Shaping a minibinder for a metal-dependent phosphohydrolase

The target, a metal-dependent phosphohydrolase from Actinomycetes, has this sequence: MSTPTRATYRMMSEGTAEDYALISRAEEKNNAGLVPRVLSLVEALDDGEQAYPISRLDHSLQSATRAYDDGRSVEYVVAALLHDIGDTYAPHAHGAFAAAVLAPYVSERMAWIVKVHPEFQQYYYAPHMGGVRDARERYRDHPWFDDCVEFCERYDQNCFDSRFSHRPLEFFRPMVEEVFAREPWTAVP

The starting binder has this sequence: MKRREISAKEAKEIAAEWSEEEDPAVALAYLVLAGEFYDPGSNERLVFEDNKFYLVEEDEDDQ

Structure prediction before any mutation:
């Protein structure tokens, strides 16, 4: 006789102890795969058409390395590593994608910076591509406006230098594990 | 059990529908965080595994 693999209730209030034990074990198994799934998104940045001076993976590693070298917090370094992970599967909303992955595990401020960073980045490239340079100005009065300017200036727009010697992905893996091991939704701004 | 690889575009649309999340990119991020979603009304699962998206249909006999 095989052990049931799924709960049998139609409403949560009707669930048995055996139902919730099954659910808890499945959640533990899926949670064990969380960091591997997140890191696979970083590795996927090396795929596809690459027109920038360095690959999107190397860009992300450079961003994280510069943040680490500047002594930024572990969560800031991890946010820099992950800020573009939406480029592969959600290119038109990559900030929203990356922020949603981070939000349970980082401060509200850090998730917000990542969420809106694509609009702040337009400051640096839009004059050359016909976009809106001042898209970020709608956030001028936001309490974290200067924090996002700093993130973009120091850890994004300047992170395309092919001569920069970044740390390898394996260097950052323990930091990613530390951030994603936190209890979700307990980080303080 | 039937397992079909799907595009990221299809996965976003299905994830948004099943999670009732207005932003498909956010719905897809939730799928990455959870690893899988269930369709509330069927034997289907949406799965992110090995950097790919799958739609999985469970056979009734596997229940």
């Amino acid at each position: 006789m095989s052990t049931p693999t799924r709960a049998t209730y139609r409403m949560m209030s009707e669930g048995t102890a055996e139902d919730y034990a099954l659910i808890s074990r499945a959640e533990e198994k899926n949670n064990a795969g969380l960091v591997p799934r997140v890191l696979s998104l970083v590795e996927a940045l090396d795929d596809g058409e690459q027109a920038y001076p360095i690959s999107r993976l190397d860009h992300s590693l450079q961003s994280a390395t510069r943040a680490y070298d500047d002594g930024r917090s572990v969560e800031y370094v991890v946010a820099a590593l992950l800020h573009d992970i939406g480029d592969t599967y959600a290119p038109h909303a990559h900030g929203a994608f990356a922020a949603a992955v981070l939000a349970p595990y980082v401060s509200e401020r850090m998730a917000w910076i990542v969420k809106v960073h694509p609009e702040f980045q337009q400051y640096y490239y839009a004059p050359h591509m016909g976009g809106v340079r001042d898209a970020r100005e709608r956030y001028r009065d936001h309490p974290w406006f200067d924090d996002c300017v700093e993130f973009c200036e120091r850890y994004d727009q300047n992170c395309f230098d092919s001569r920069f010697s970044h740390r390898p992905l394996e260097f950052f893996r323990p930091m990613v594990e530390e951030v994603f091991a936190r209890e979700p939704w307990t980080a303080v701004p | 059990m039937k397992r079909r690889e799907i595009s990221a575009k299809e996965a976003k649309e299905i994830a948004a529908e099943w999670s009732e999340e207005e932003d498909p990119a956010v719905a897809l991020a939730y799928l990455v965080l959870a690893g899988e979603f269930y369709d509330p009304g069927s034997n289907e699962r949406l799965v992110f595994e090995d950097n790919k998206f799958y739609l999985v249909e469970e056979d009734e006999d596997d229940q």

The site is mostly helical. The target offers Arg37, Ser40 and Leu41 on one stretch, and Tyr89, Phe97, Ala100 and Val101 on another. The binder meets them with its second helix, helped by its first helix, its strands and a loop. All structures and binding changes here are a computational model's predictions, not observations. Each trial makes swaps in the parent, the best binder so far.

What happens with Arg45Phe, Phe48Tyr and Gln63Ser? Predicted binding is weaker. Binder positions 45 and 63 make no steady contact before or after. On the third strand, Phe48 rests against the target's Arg37 and Leu41, whereas Tyr48 trades Leu41 for Tyr89. The binder's Asn51 also loses a hydrogen bond to that tyrosine. The added hydroxyl may suit a greasy spot poorly.

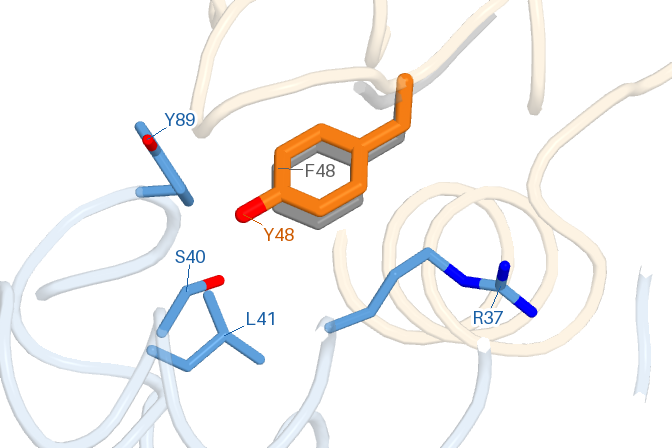
Phe48Tyr beside target Arg37, Leu41 and Tyr89, with the old side chain gray, the new one orange and the target's residues blue. Dashes in these pictures mark polar contacts in a single prediction; the text counts only contacts that most of the models share.

How does the binder fare with Leu33Met and Phe48Leu? Predicted binding is much weaker, and the model cannot place the binder reliably. In the parent, Leu33 on the second helix touches target Val101 and hydrogen-bonds through its backbone to target Arg37. Both swaps keep hydrophobic character, but one removes a flat ring, so shape may matter. Their effects cannot be separated here.

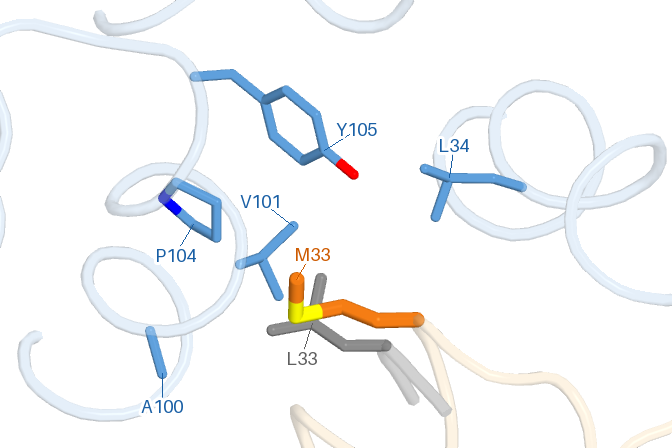
Leu33Met near target Leu34, Val101 and Pro104.

What about Ala29Ile with Asn51Ser? The pair gives far weaker predicted binding and no dependable pose. The binder's Ala29 lies against target Phe97 and Ala100, where a branched side chain may not fit. Serine, in the binder's loop, may be too short to replace Asn51's contacts with target Ser40 and Tyr89.

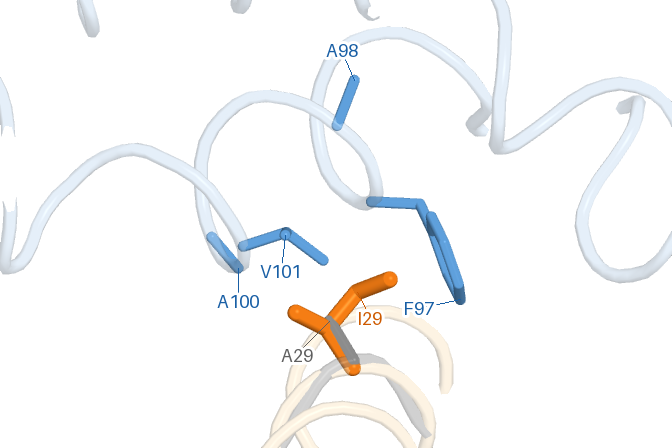
Ala29Ile near target Phe97, Ala100 and Val101.

Where do Leu28Glu, Glu36Asp and Phe48Leu lead? They lead to much weaker predicted binding, with the binder's position unresolved. Its helical Leu28 normally nestles against target Tyr89 and Phe97, and burying a charge beside those rings is probably costly. The binder also loses its ring at 48, while its Glu36 only grazes target Asn30 in the parent.

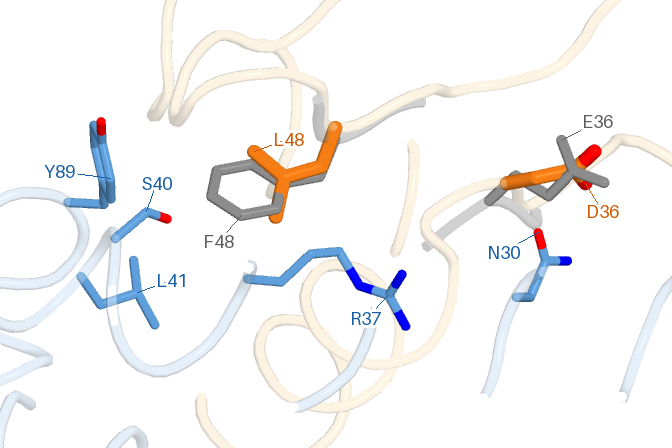
Phe48Leu and Glu36Asp with target Asn30, Arg37, Leu41 and Tyr89.

What do Asn51Asp and Phe53Trp do? Predicted binding becomes far weaker, and no trustworthy complex emerges. Both original binder residues contact target Tyr89, Phe53 from the fourth strand. Aspartate brings a charge and gives up asparagine's side-chain hydrogen-bond donor, while tryptophan needs more room. Either could disturb the fit.

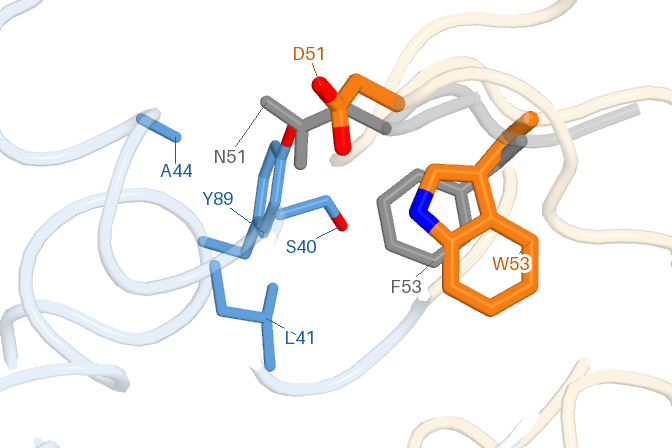
Asn51Asp and Phe53Trp near target Ser40, Leu41 and Tyr89.

How do Val26Ile and Ala29Leu turn out? The model predicts much weaker binding and settles on no clear arrangement. Both swaps enlarge the binder's second helix where it faces the target, Val26 brushing Ala96 and Ala100, and Ala29 meeting Phe97 and Ala100. Extra bulk plausibly holds the helices apart.

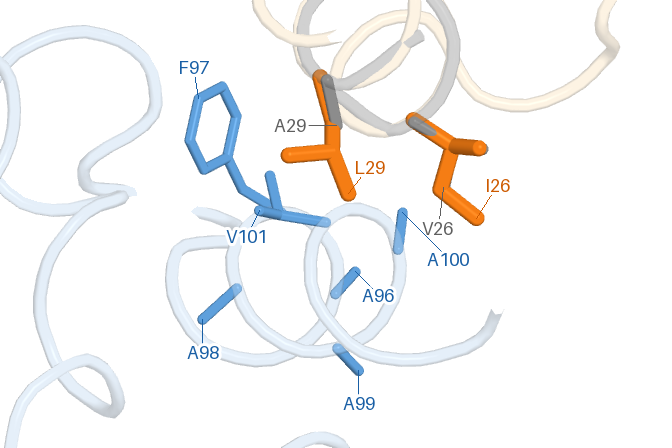
Ala29Leu and Val26Ile facing target Ala96, Phe97 and Ala100.

What follows from Lys12Tyr and Tyr30Asn? Predicted binding is far weaker, with no reliable docking. From the binder's first helix, Lys12 hydrogen-bonds to the backbone of target Tyr89, a link that a stiff ring may fail to reproduce. The binder's Tyr30 only skims target Ala100, though replacing it could also unsettle the fold.

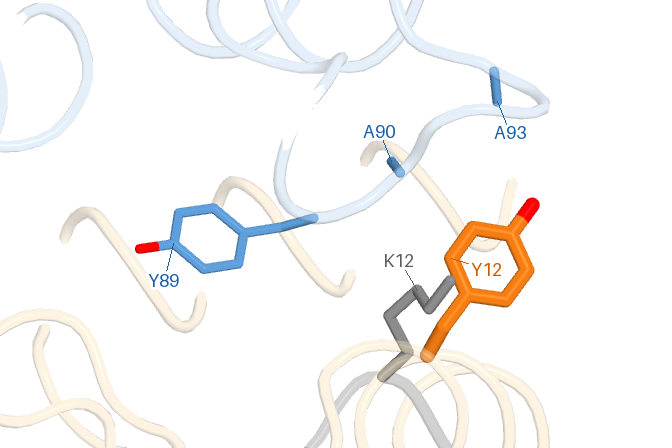
Lys12Tyr beside target Tyr89, Ala90 and Ala93.

And Asp23Glu together with Ala25His? Much weaker binding is predicted, and the pose is uncertain. The binder's loop residue Asp23 lightly touches target Ala96, and glutamate keeps its charge. Its helical Ala25 sits near target Ala90, Ala93 and Phe97, where histidine may be too large.

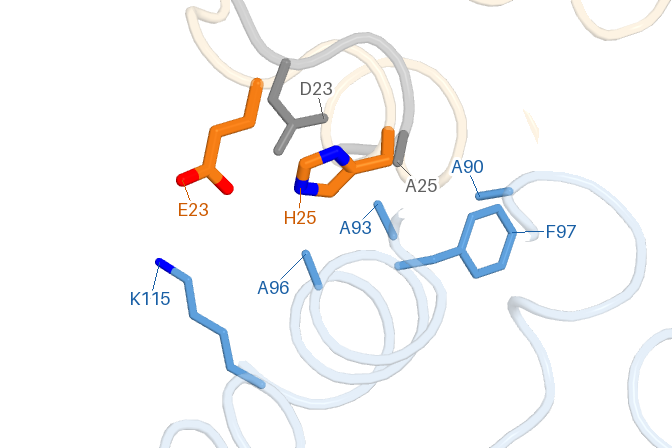
Ala25His and Asp23Glu near target Ala93, Ala96, Phe97 and Lys115.

What comes of Leu28Glu with Arg45Glu? Predicted binding is much weaker, again without a credible pose. Since the binder's Arg45 has no steady contact to lose, the likelier cause is the carboxylate replacing leucine beside target Tyr89 and Phe97, although neither swap is tested alone.

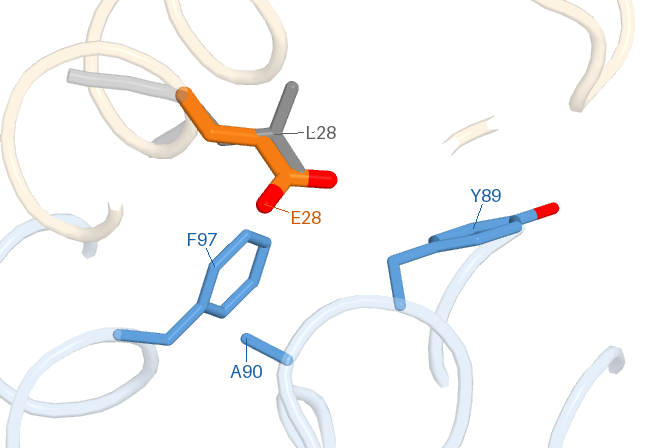
Leu28Glu beside target Tyr89, Ala90 and Phe97.

What is the effect of Ala29Tyr and Glu36Asn? Binding is predicted to be far weaker, and the binder finds no definite seat. Its Glu36, on the second strand, has little contact to give up. Tyrosine joins isoleucine and leucine as a larger residue at binder position 29 in a losing design, suggesting little room against target Phe97.

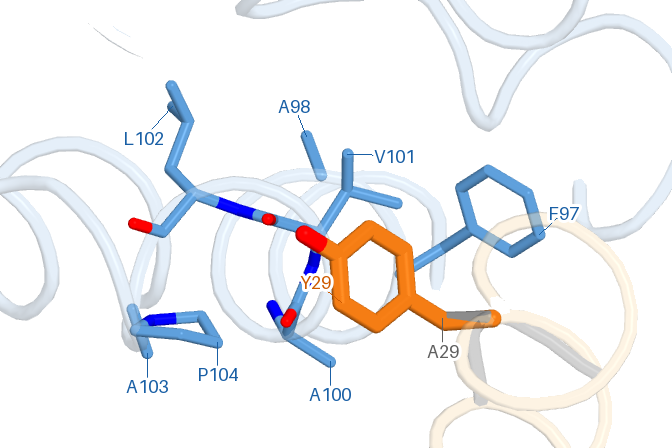
Ala29Tyr near target Phe97, Ala100 and Val101.

How do Gly41Glu and Arg45Tyr play out? Predicted binding is stronger, and this design becomes the parent. The binder's loop position 41 still makes no steady contact, and its Tyr45 just reaches target Arg6. Elsewhere, binder Leu33 picks up target Pro104 while binder Tyr38 loses Arg6. These small shifts do not clearly explain the gain.

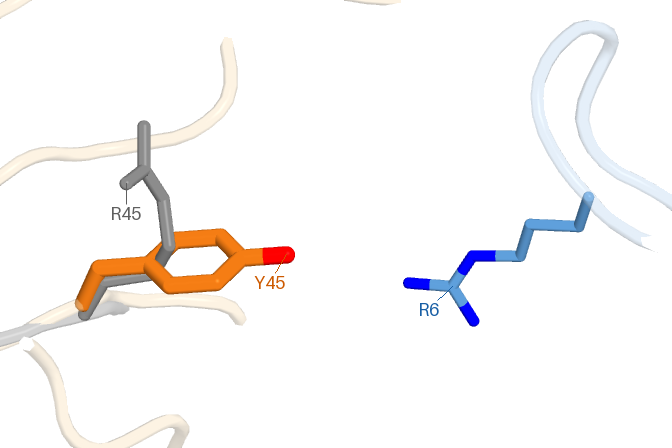
Arg45Tyr beside target Arg6.

What changes with Lys12Gln and Asp23Glu? The pair gives stronger predicted binding, so both swaps carry into the new parent. The binder's Gln12 keeps the hydrogen bond to the backbone of target Tyr89, as an amide readily can, and its Glu23 still only grazes target Ala96. Binder Val32 gains contact with target Phe97, and binder Asn51 trades a hydrogen bond to target Tyr89 for one to Ser40. Asp23Glu is evidently tolerable here, which casts suspicion on its earlier partner, Ala25His.

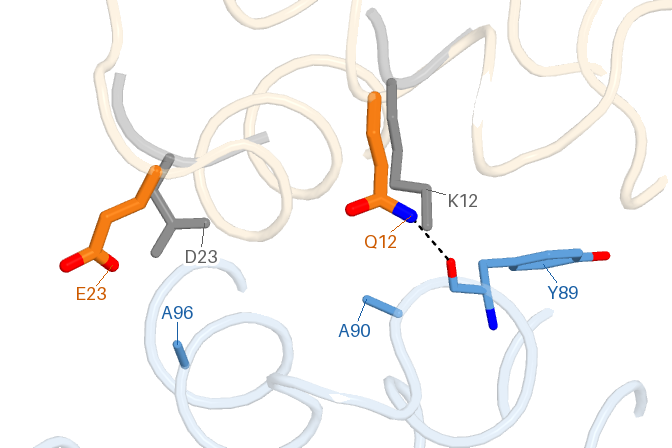
Lys12Gln and Asp23Glu with target Tyr89, Ala90 and Ala96.

What do Phe48Met and Phe53Lys bring? They bring much weaker predicted binding. Yet the binder's Met48 still touches target Arg37 and Leu41, its Lys53 still touches target Tyr89, and its Asn51 adds target Ala44. The contacts alone do not explain the drop. Flexible chains, one of them charged, may simply fill this space less well than two rigid rings.

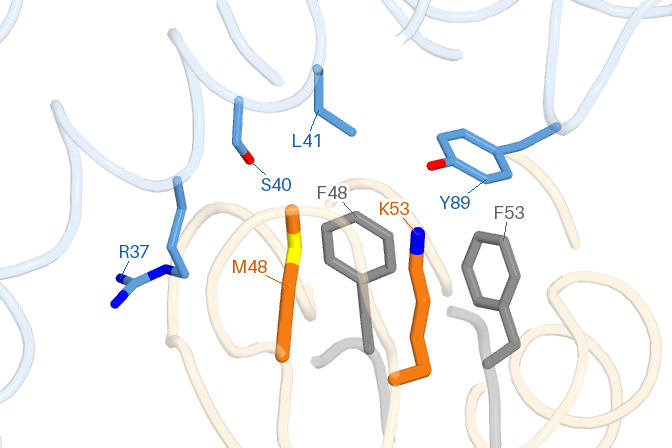
Phe48Met and Phe53Lys near target Arg37, Leu41 and Tyr89.

How does the parent respond to Leu33Met, Gly35Val and Asn51Met? Predicted binding is stronger, and all three pass into the new parent. The binder's Met33 exchanges target Pro104 for Leu34, keeping Val101 and its backbone bond to Arg37. Its loop residue Val35 leans on that arginine, which glycine hardly reached. Its Met51 gives up hydrogen bonds to target Ser40 but lies against Ser40, Leu41 and Tyr89, retaining the backbone bond to the tyrosine.

Elsewhere, binder Glu23 forms a salt bridge with target Lys115, and binder Val26 settles onto target Ala96 as binder Ala29 leaves Ala100. Wider hydrophobic coverage may account for the gain, though no single swap earns the credit. Leu33Met's presence here makes Phe48Leu the likelier culprit in their earlier pairing.

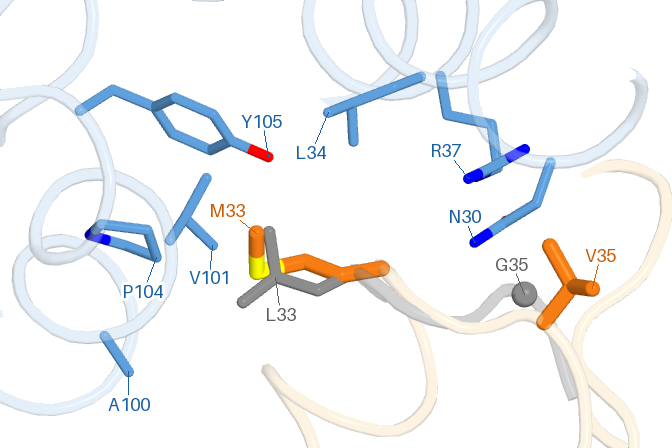
Leu33Met and Gly35Val near target Leu34, Arg37 and Val101.

What results from Val26Asp, Phe48Gly and Glu58Asn? Predicted binding is far weaker, and the model loses any firm placement. Aspartate puts a charge where the binder's Val26 covers target Ala96 and Ala100, and glycine removes the ring now resting on target Arg37 and Tyr89. Both are plausible causes, whereas the binder's Glu58 has no steady contact.

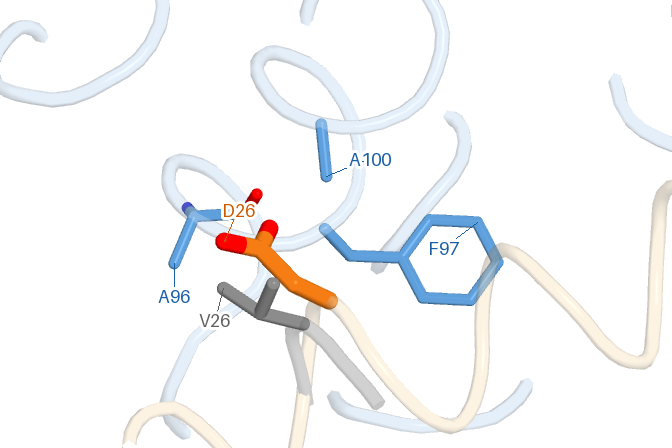
Val26Asp facing target Ala96, Phe97 and Ala100.

The best design carries Lys12Gln, Asp23Glu, Leu33Met, Gly35Val, Gly41Glu, Arg45Tyr and Asn51Met. Its predicted binding is much stronger than the starting binder's, and its interface is modelled with confidence. At the edge, binder Glu36 forms a salt bridge with target Arg6, and binder Tyr45 touches target Met1.

Its sequence is: MKRREISAKEAQEIAAEWSEEEEPAVALAYLVMAVEFYDPESNEYLVFEDMKFYLVEEDEDDQ

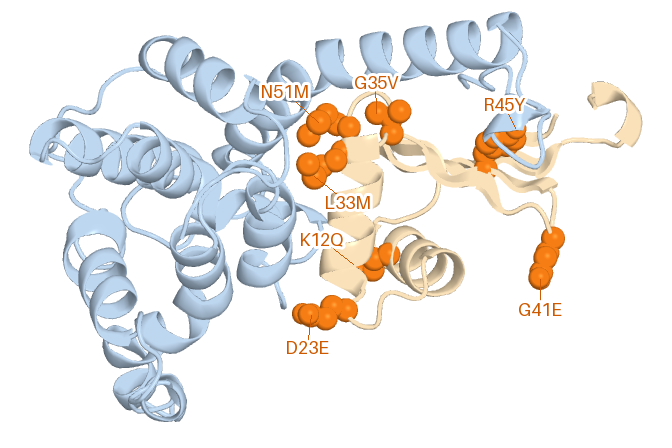
The whole final complex, with the target pale blue, the binder pale orange and the side chains that differ from the start as orange spheres.

So what does this target want? The predictions favor hydrophobic cover around its Tyr89 and Phe97, supplied by binder Ala8, Leu28, Val32, Met51 and phenylalanines at 48 and 53. They favor methionine at binder position 33 against target Leu34 and Val101, and valines at 26 and 35 against the target's Ala96 and Arg37, respectively. The polar links to preserve run from binder Gln12 to the backbone of target Tyr89, from the binder's backbone at 32 and 33 to target Arg37, and from binder Glu23 and Glu36 to target Lys115 and Arg6.

Because the swaps come in groups, the cautions are inferences. The predictions favor keeping binder positions 25 and 29 small, avoiding acids at 26, 28 and 51, and leaving both phenylalanines in place, since every design that replaces either one fares worse.